# A minibinder against an actinomycete carboxymuconolactone decarboxylase family protein

The starting design was a 64-residue minibinder that laid two helices and a C-terminal loop against its target, a carboxymuconolactone decarboxylase family protein from Actinomycetes.

Target sequence: MRLPDLRPEDLDPDQRVLYDDIVGGPRSTGPQHFALTTADGALTGPFGVMVHGPALGRPLQELGSAVRYATGLTDRVREIAILAVAAATGSVFEQHAHERVGRAVGLTDVELVALAEGRFTTDDAVEASAYALCRRLLDDRSRLTGEEYADLAGVLGTTTITELVVLVGYYRTLAQLLDVFDVDVPD

Starting sequence: MSRRERRRQRLFARLSALTRRYYRAYMRYKARGLEDSPEGRYAKARMQQAAREASEIVGGNYFI

Predicted complex (target, then binder):
């Protein structure tokens, strides 16, 4: 990884506020071997990157929380969208993490393989439309036609389209940060 | 799918729902300037505990 490990004792005050927000605030009992921290207590993955630049890291972490916990997306749609970004960006870190979450929310091994290969097939109209929008955002920068938009909006609604657009942008940003700083994939 | 895998999926679904419930509660306190009240701190702590437990089920980073 191209960023130095920031141990909790080496954090400046702004970094410490963000660190504490990520690792669980008042109930935190110090370094624990959850997926979030190393043995020395340094944050892993994109959270380690966020703490290095807390002025933007804090709003970025908050946006991620809202994407995960405050949207109207179903768990399956959310993970389908995230895995579409991971495949399109080549983010091994995001693919590693979200294949596990995807399996937990009911994505099958066949579906996970397809998503990793840039495909997804489903009988659920909402899932199919969500995936199609994500692929359009990731693969093709041409403007949606009025007909394409009407079809997507008729199935998803404007709120869901907004949530998916923001989700795709957020995970593209994380993939770029992970790539630029050569962040290690956890085991 | 094994019985063990089904139990893990149900537990993860429950922990994920609990995380979302406490996140919404915390954000309501935060919108009122009460994130540092006992109630706001409790909601945040419960959210983060549920999220940590969900992460342990899947062996990954649940905040990504």
């Amino acid at each position: 990884m191209r960023l130095p490990d920031l141990r909790p004792e080496d954090l400046d005050p702004d970094q410490r506020v963000l660190y504490d927000d990520i690792v669980g605030g008042p109930r935190s009992t110090g370094p624990q071997h959850f997926a979030l921290t190393t043995a020395d207590g340094a944050l892993t993955g994109p959270f380690g990157v966020m703490v290095h630049g807390p002025a933007l890291g804090r709003p970025l972490q908050e946006l991620g929380s809202a994407v995960r916990y405050a949207t109207g997306l179903t768990d399956r749609v959310r993970e389908i969208a995230i895995l579409a970004v991971a495949a399109a960006t080549g983010s091994v870190f995001e693919q590693h993490a979200h294949e596990r979450v995807g399996r937990a929310v009911g994505l099958t091994d066949v579906e996970l393989v397809a998503l990793a290969e840039g495909r997804f097939t489903t009988d659920d109209a909402v899932e199919a439309s969500a995936y199609a929008l994500c692929r359009r955002l990731l693969d093709d920068r041409s403007r949606l036609t009025g007909e394409e938009y009407a079809d997507l909006a008729g199935v998803l609604g404007t709120t869901t389209i907004t949530e998916l657009v923001v989700l795709v942008g957020y995970y593209r940003t994380l993939a770029q940060l992970l790539d630029v700083f050569d962040v290690d994939v956890p085991d | 799918m094994s019985r063990r895998e089904r139990r893990r999926q149900r537990l993860f679904a429950r922990l994920s729902a609990l995380t979302r419930r406490y996140y919404r509660a915390y954000m309501r306190y935060k919108a009122r300037g009460l994130e540092d009240s006992p109630e706001g701190r409790y909601a945040k702590a419960r959210m983060q505990q549920a999220a940590r437990e969900a992460s342990e089920i899947v062996g990954g980073n649940y905040f990504i």

On the binder's first helix, Phe12 rested against target Val101, Ala104 and Val105, while Thr19, Arg20 and Tyr23 gathered around target Tyr69. The second helix set Gln48 beside target Gly24, and Val58 against target Arg100 and Val101. The loop ended with Phe63 and Ile64 on target Phe47. All structures and binding effects described here came from computation, not experiment.

## 1. I64L

With I64L applied at the binder's C-terminus, predicted binding was reduced. Ile64 had touched target Pro46, Phe47 and Phe93, with backbone hydrogen bonds to His98 and Tyr171. Leucine met target Phe34, Phe47 and Ala97 and lost the Tyr171 bond. The binder also shifted, breaking the salt bridge from its Lys44 to target Asp21. Moving the side-chain branch may have changed how this loop seated. The starting design was kept.

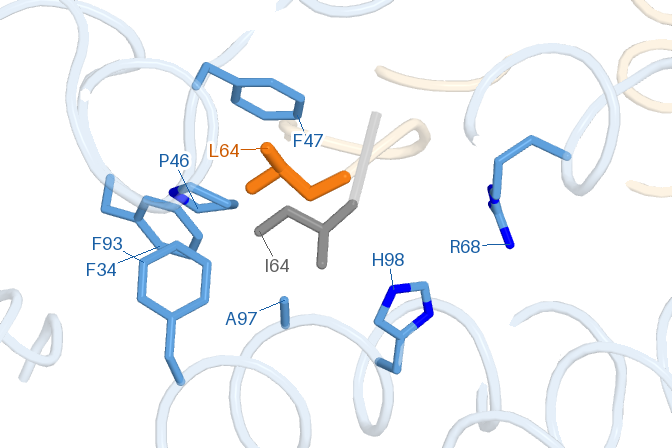
I64L among target residues including Phe47, Phe93 and His98, with the old side chain gray, the new one orange and the target's residues blue. Only one of the repeated predictions is pictured each time, with dashes for its possible hydrogen bonds; the discussion ignores those that don't recur across predictions.

## 2. V58H

When V58H was present in the second helix, the binder's modelled hold loosened. Valine had lain against target Arg100 and Val101, whereas histidine reached Ala104. The binder moved, and its Gln9 lost contact with target Arg103 and Ala104. The larger, more polar ring probably fitted poorly in valine's place, and it was not kept.

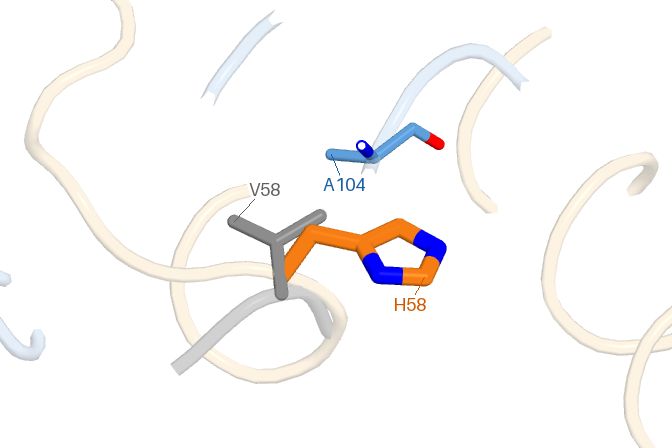
V58H beside target Ala104, with the old binder laid onto the new pose.

## 3. N61A

For the N61A variant, predicted affinity improved. Asn61, in the binder's loop, had only grazed target Ala35, Leu36, Phe47 and Ala97, while alanine settled against Ala97. A methyl group plausibly suited these nonpolar surroundings better than an amide, which is costly to take out of water. This became the best design so far.

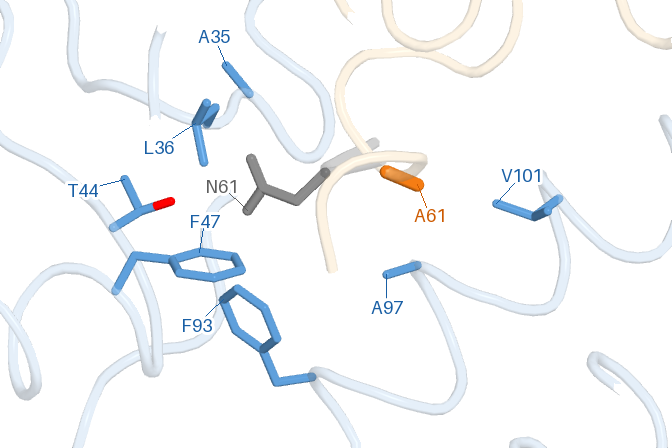
N61A with nearby target residues, including Leu36, Phe47 and Ala97.

## 4. T19V, K30L and Q48R

With T19V, K30L and Q48R together, the complex was predicted to stay about as stable as before. On the first helix, Val19 kept threonine's contact with target Tyr69, while Leu30 gave up lysine's salt bridge to target Glu62 and found no lasting partner. On the second, Arg48 bonded to the target backbone at Gly24, where glutamine had used Asp21. Gains and losses may have cancelled, and none of the three was carried forward.

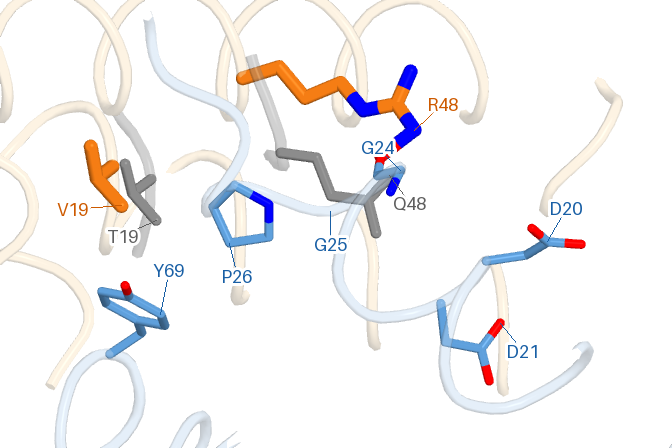
Q48R and T19V with target residues including Asp21, Gly24 and Tyr69.

## 5. G59A, G60I and F63H

With G59A, G60I and F63H applied to the loop, computed binding was roughly maintained. Ala59, like the glycine before it, only brushed the target, but Ile60 gained contact with target Ala97 and Pro186. His63 lost phenylalanine's contacts with target Leu36 and Phe47 and its backbone bond to Arg68. Binder Ala61 and Tyr62 also left their previous partners. The loop seemed to trade contacts without net benefit, and the set was dropped.

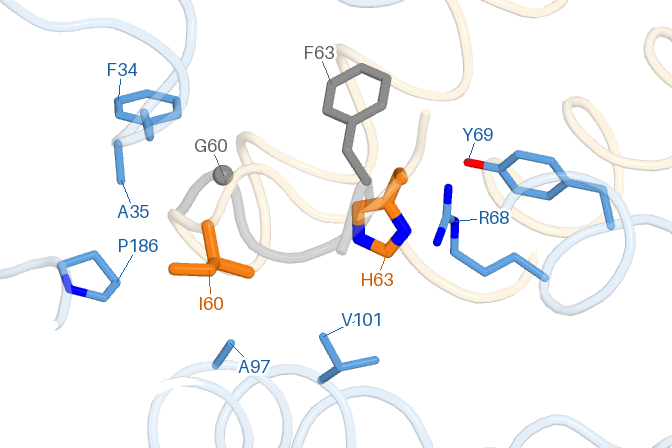
F63H and G60I with target residues including Arg68, Tyr69, Ala97 and Pro186.

## 6. R24Y

Once R24Y was present in the first helix, the binder's predicted grip slackened. Arginine had only skimmed target Tyr69, whereas tyrosine lay against Ala70, and binder Ile64 picked up contacts with target Phe34 and His98. These gains did not explain the decline. The binder kept Arg24.

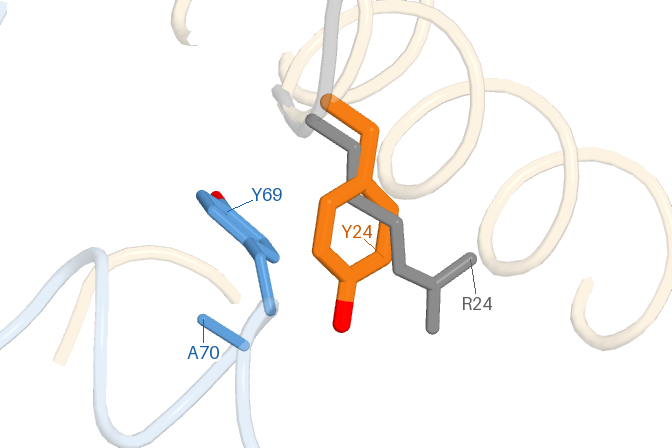
R24Y next to target Tyr69 and Ala70.

## 7. Y23K

For the Y23K variant, computed affinity declined sharply. Tyr23, on the first helix, had covered target Ser65, Tyr69 and Ala70. Lysine still reached the latter two and hydrogen-bonded to Ser65, but a flexible, charged chain was probably a poor replacement for a broad aromatic face. Tyrosine stayed.

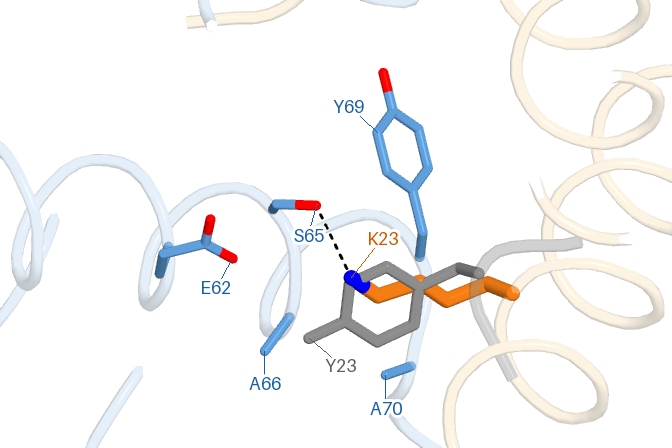
Y23K against target Glu62, Ser65, Ala66, Tyr69 and Ala70.

## 8. Y62K

Owing to Y62K in the loop, the modelled complex weakened. Tyrosine had leaned on target Tyr69, whereas lysine lay against target Leu36. Losing the contact between aromatic side chains was a likely cause, and the substitution was discarded.

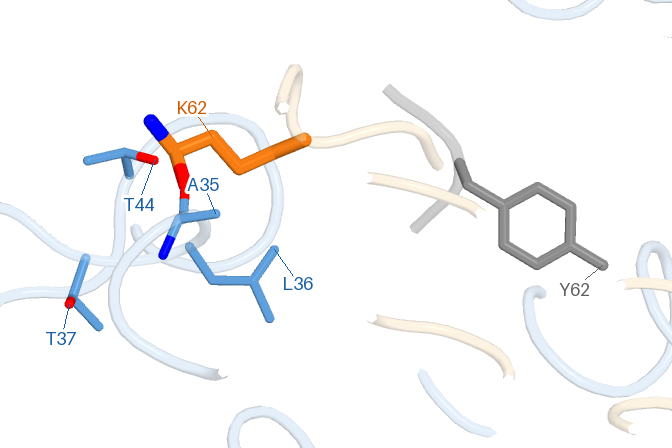
Y62K near target Ala35, Leu36, Thr37 and Thr44, with the old binder laid onto the new pose.

## 9. F63H

With F63H applied alone, predicted binding was enhanced. Histidine gave up phenylalanine's contact with target Leu36 but kept Phe47 and the backbone bond to Arg68. Elsewhere in the loop, Gly59 formed a backbone-to-backbone hydrogen bond with target His33, and binder Ala61 and Ile64 reached target Phe34. The smaller ring may have let the loop settle closer, a benefit not seen in step 5, where both glycines were also replaced. F63H joined N61A in the best design so far.

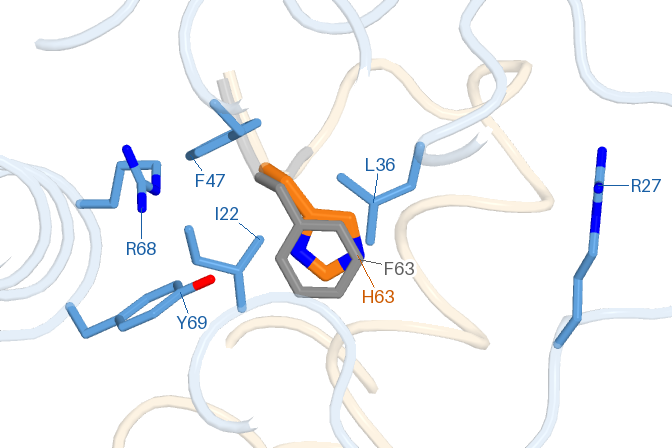
F63H with target residues including Leu36, Phe47 and Arg68.

## 10. I64L

When I64L was present in this revised loop, the binder's predicted hold was about unchanged. Here isoleucine had touched target Phe34, Phe93 and Ala97. Leucine exchanged Ala97 for target Pro46 and Phe47, and its backbone bonded to His98 in place of Arg68 while keeping Tyr171. The contrast with step 1 suggested that its effect depended on the neighbouring residues. It was not adopted at this step.

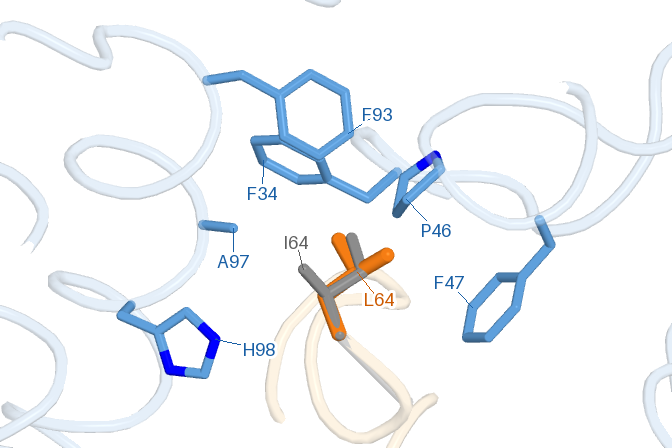
I64L among target Phe34, Pro46, Phe47, Phe93, Ala97 and His98.

## 11. R52F, S55D and I64L

For the variant combining R52F, S55D and I64L, modelled affinity improved. On the second helix, Arg52 had hydrogen-bonded to the target backbone at Gly24 and Pro26, whereas phenylalanine lay along Pro26, Arg27 and Ser28. Binder Ser55 had lacked a steady partner, and aspartate only grazed target Gln32. Leu64 sat much as in step 10 but also retained target Ala97.

Since I64L alone had been neutral, the helix substitutions probably mattered, though this step could not separate them. All three were carried forward.

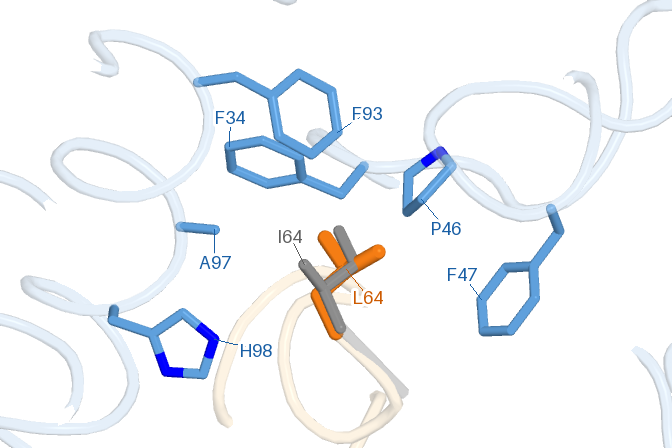
I64L in the triple variant, with target Phe34, Pro46, Phe47, Phe93, Ala97 and His98.

## 12. A61L

Owing to A61L in the loop, the complex was predicted to weaken greatly. Leucine kept alanine's contact with target Ala97 and added Arg100 and Pro186. However, binder Ser16 lost its hydrogen bond to target Asp75, and binder Gln48 lost its bond to target Gly24. The extra bulk may have disturbed how the helices sat, so alanine remained.

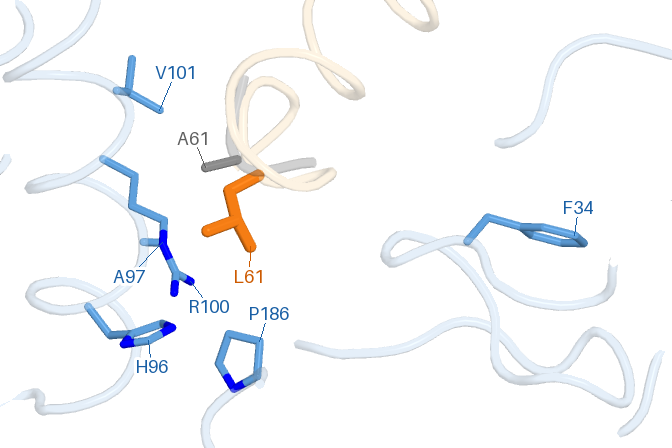
A61L with target residues including Ala97, Arg100 and Pro186.

## 13. V58Y

With V58Y applied to the second helix, expected binding was much reduced. Like histidine in step 2, tyrosine left target Arg100 and Val101 for Ala104, and binder Phe12 lost target Val101. Both results pointed to a site too tight for a ring. Valine was retained.

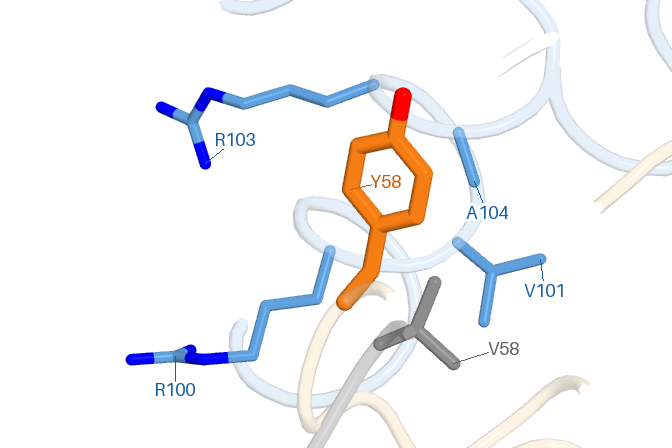
V58Y beside target Arg100, Val101, Arg103 and Ala104.

## 14. Y23R

When Y23R was present in the first helix, the binder's computed hold loosened markedly. Arginine hydrogen-bonded to target Ser65 and kept tyrosine's contacts with Ala66 and Tyr69, but it lost Ala70 and the binder shifted. As with lysine, a new hydrogen bond apparently could not make up for the ring. The substitution was rejected.

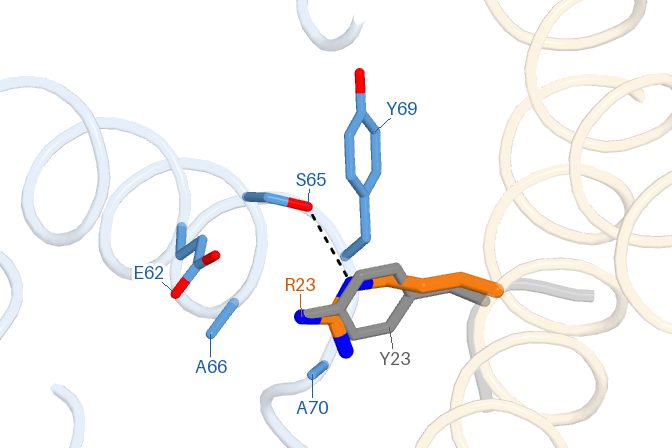
Y23R against target Glu62, Ser65, Ala66, Tyr69 and Ala70.

## 15. D55S

For the D55S variant, which restored the second helix's original serine, predicted affinity fell steeply. Aspartate had hardly reached target Gln32, while serine rested on His33. Elsewhere, binder Ser16, Phe52 and Leu64 lost target Asp75, Pro26 and Ala97, respectively. The reversal showed that Asp55 mattered in this design, although its own sparse contact did not explain why. Aspartate was kept.

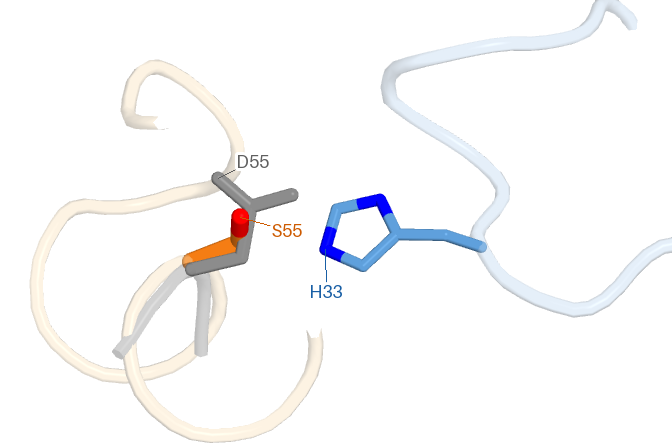
D55S next to target His33.

## The final design and what the target wanted

The best design overall came from step 11 and carried R52F, S55D, N61A, F63H and I64L. It was predicted to bind far better than the start, with a confidently modelled interface.

Final sequence: MSRRERRRQRLFARLSALTRRYYRAYMRYKARGLEDSPEGRYAKARMQQAAFEADEIVGGAYHL

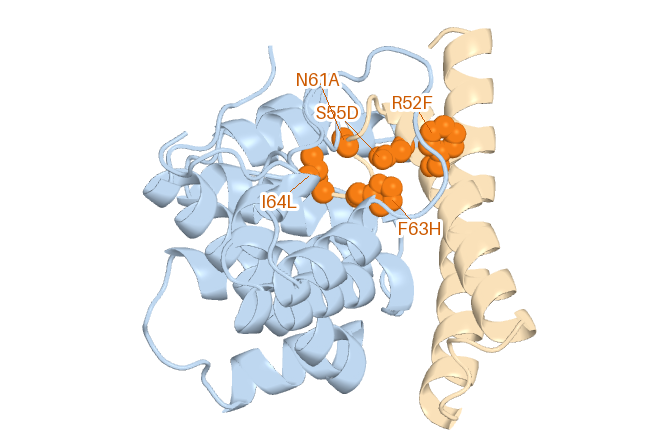
The whole final complex, with the target pale blue, the binder pale orange and the side chains that differ from the start as orange spheres.

On the binder's helices, the predictions favored aromatic Tyr23 over the target surface around Tyr69, and compact, nonpolar Val58 against target Arg100 and Val101. They also favored Asp55, in a design that placed Phe52 along target Pro26 to Ser28. Binder Phe12 covered a nonpolar patch but was never varied.

In the binder's loop, they favored small Ala61, aromatic Tyr62, and His63 with Gly59 and Gly60 left intact. Position 64 held a branched hydrophobic side chain among the target's phenylalanines, with the merit of leucine depending on the rest of the design.

The predictions argued against long, positively charged side chains at binder position 23, tyrosine at 24, a return to serine at 55, rings at 58, leucine at 61 and lysine at 62. Added local contacts were not enough on their own, and several poor substitutions came with losses far from the changed residue.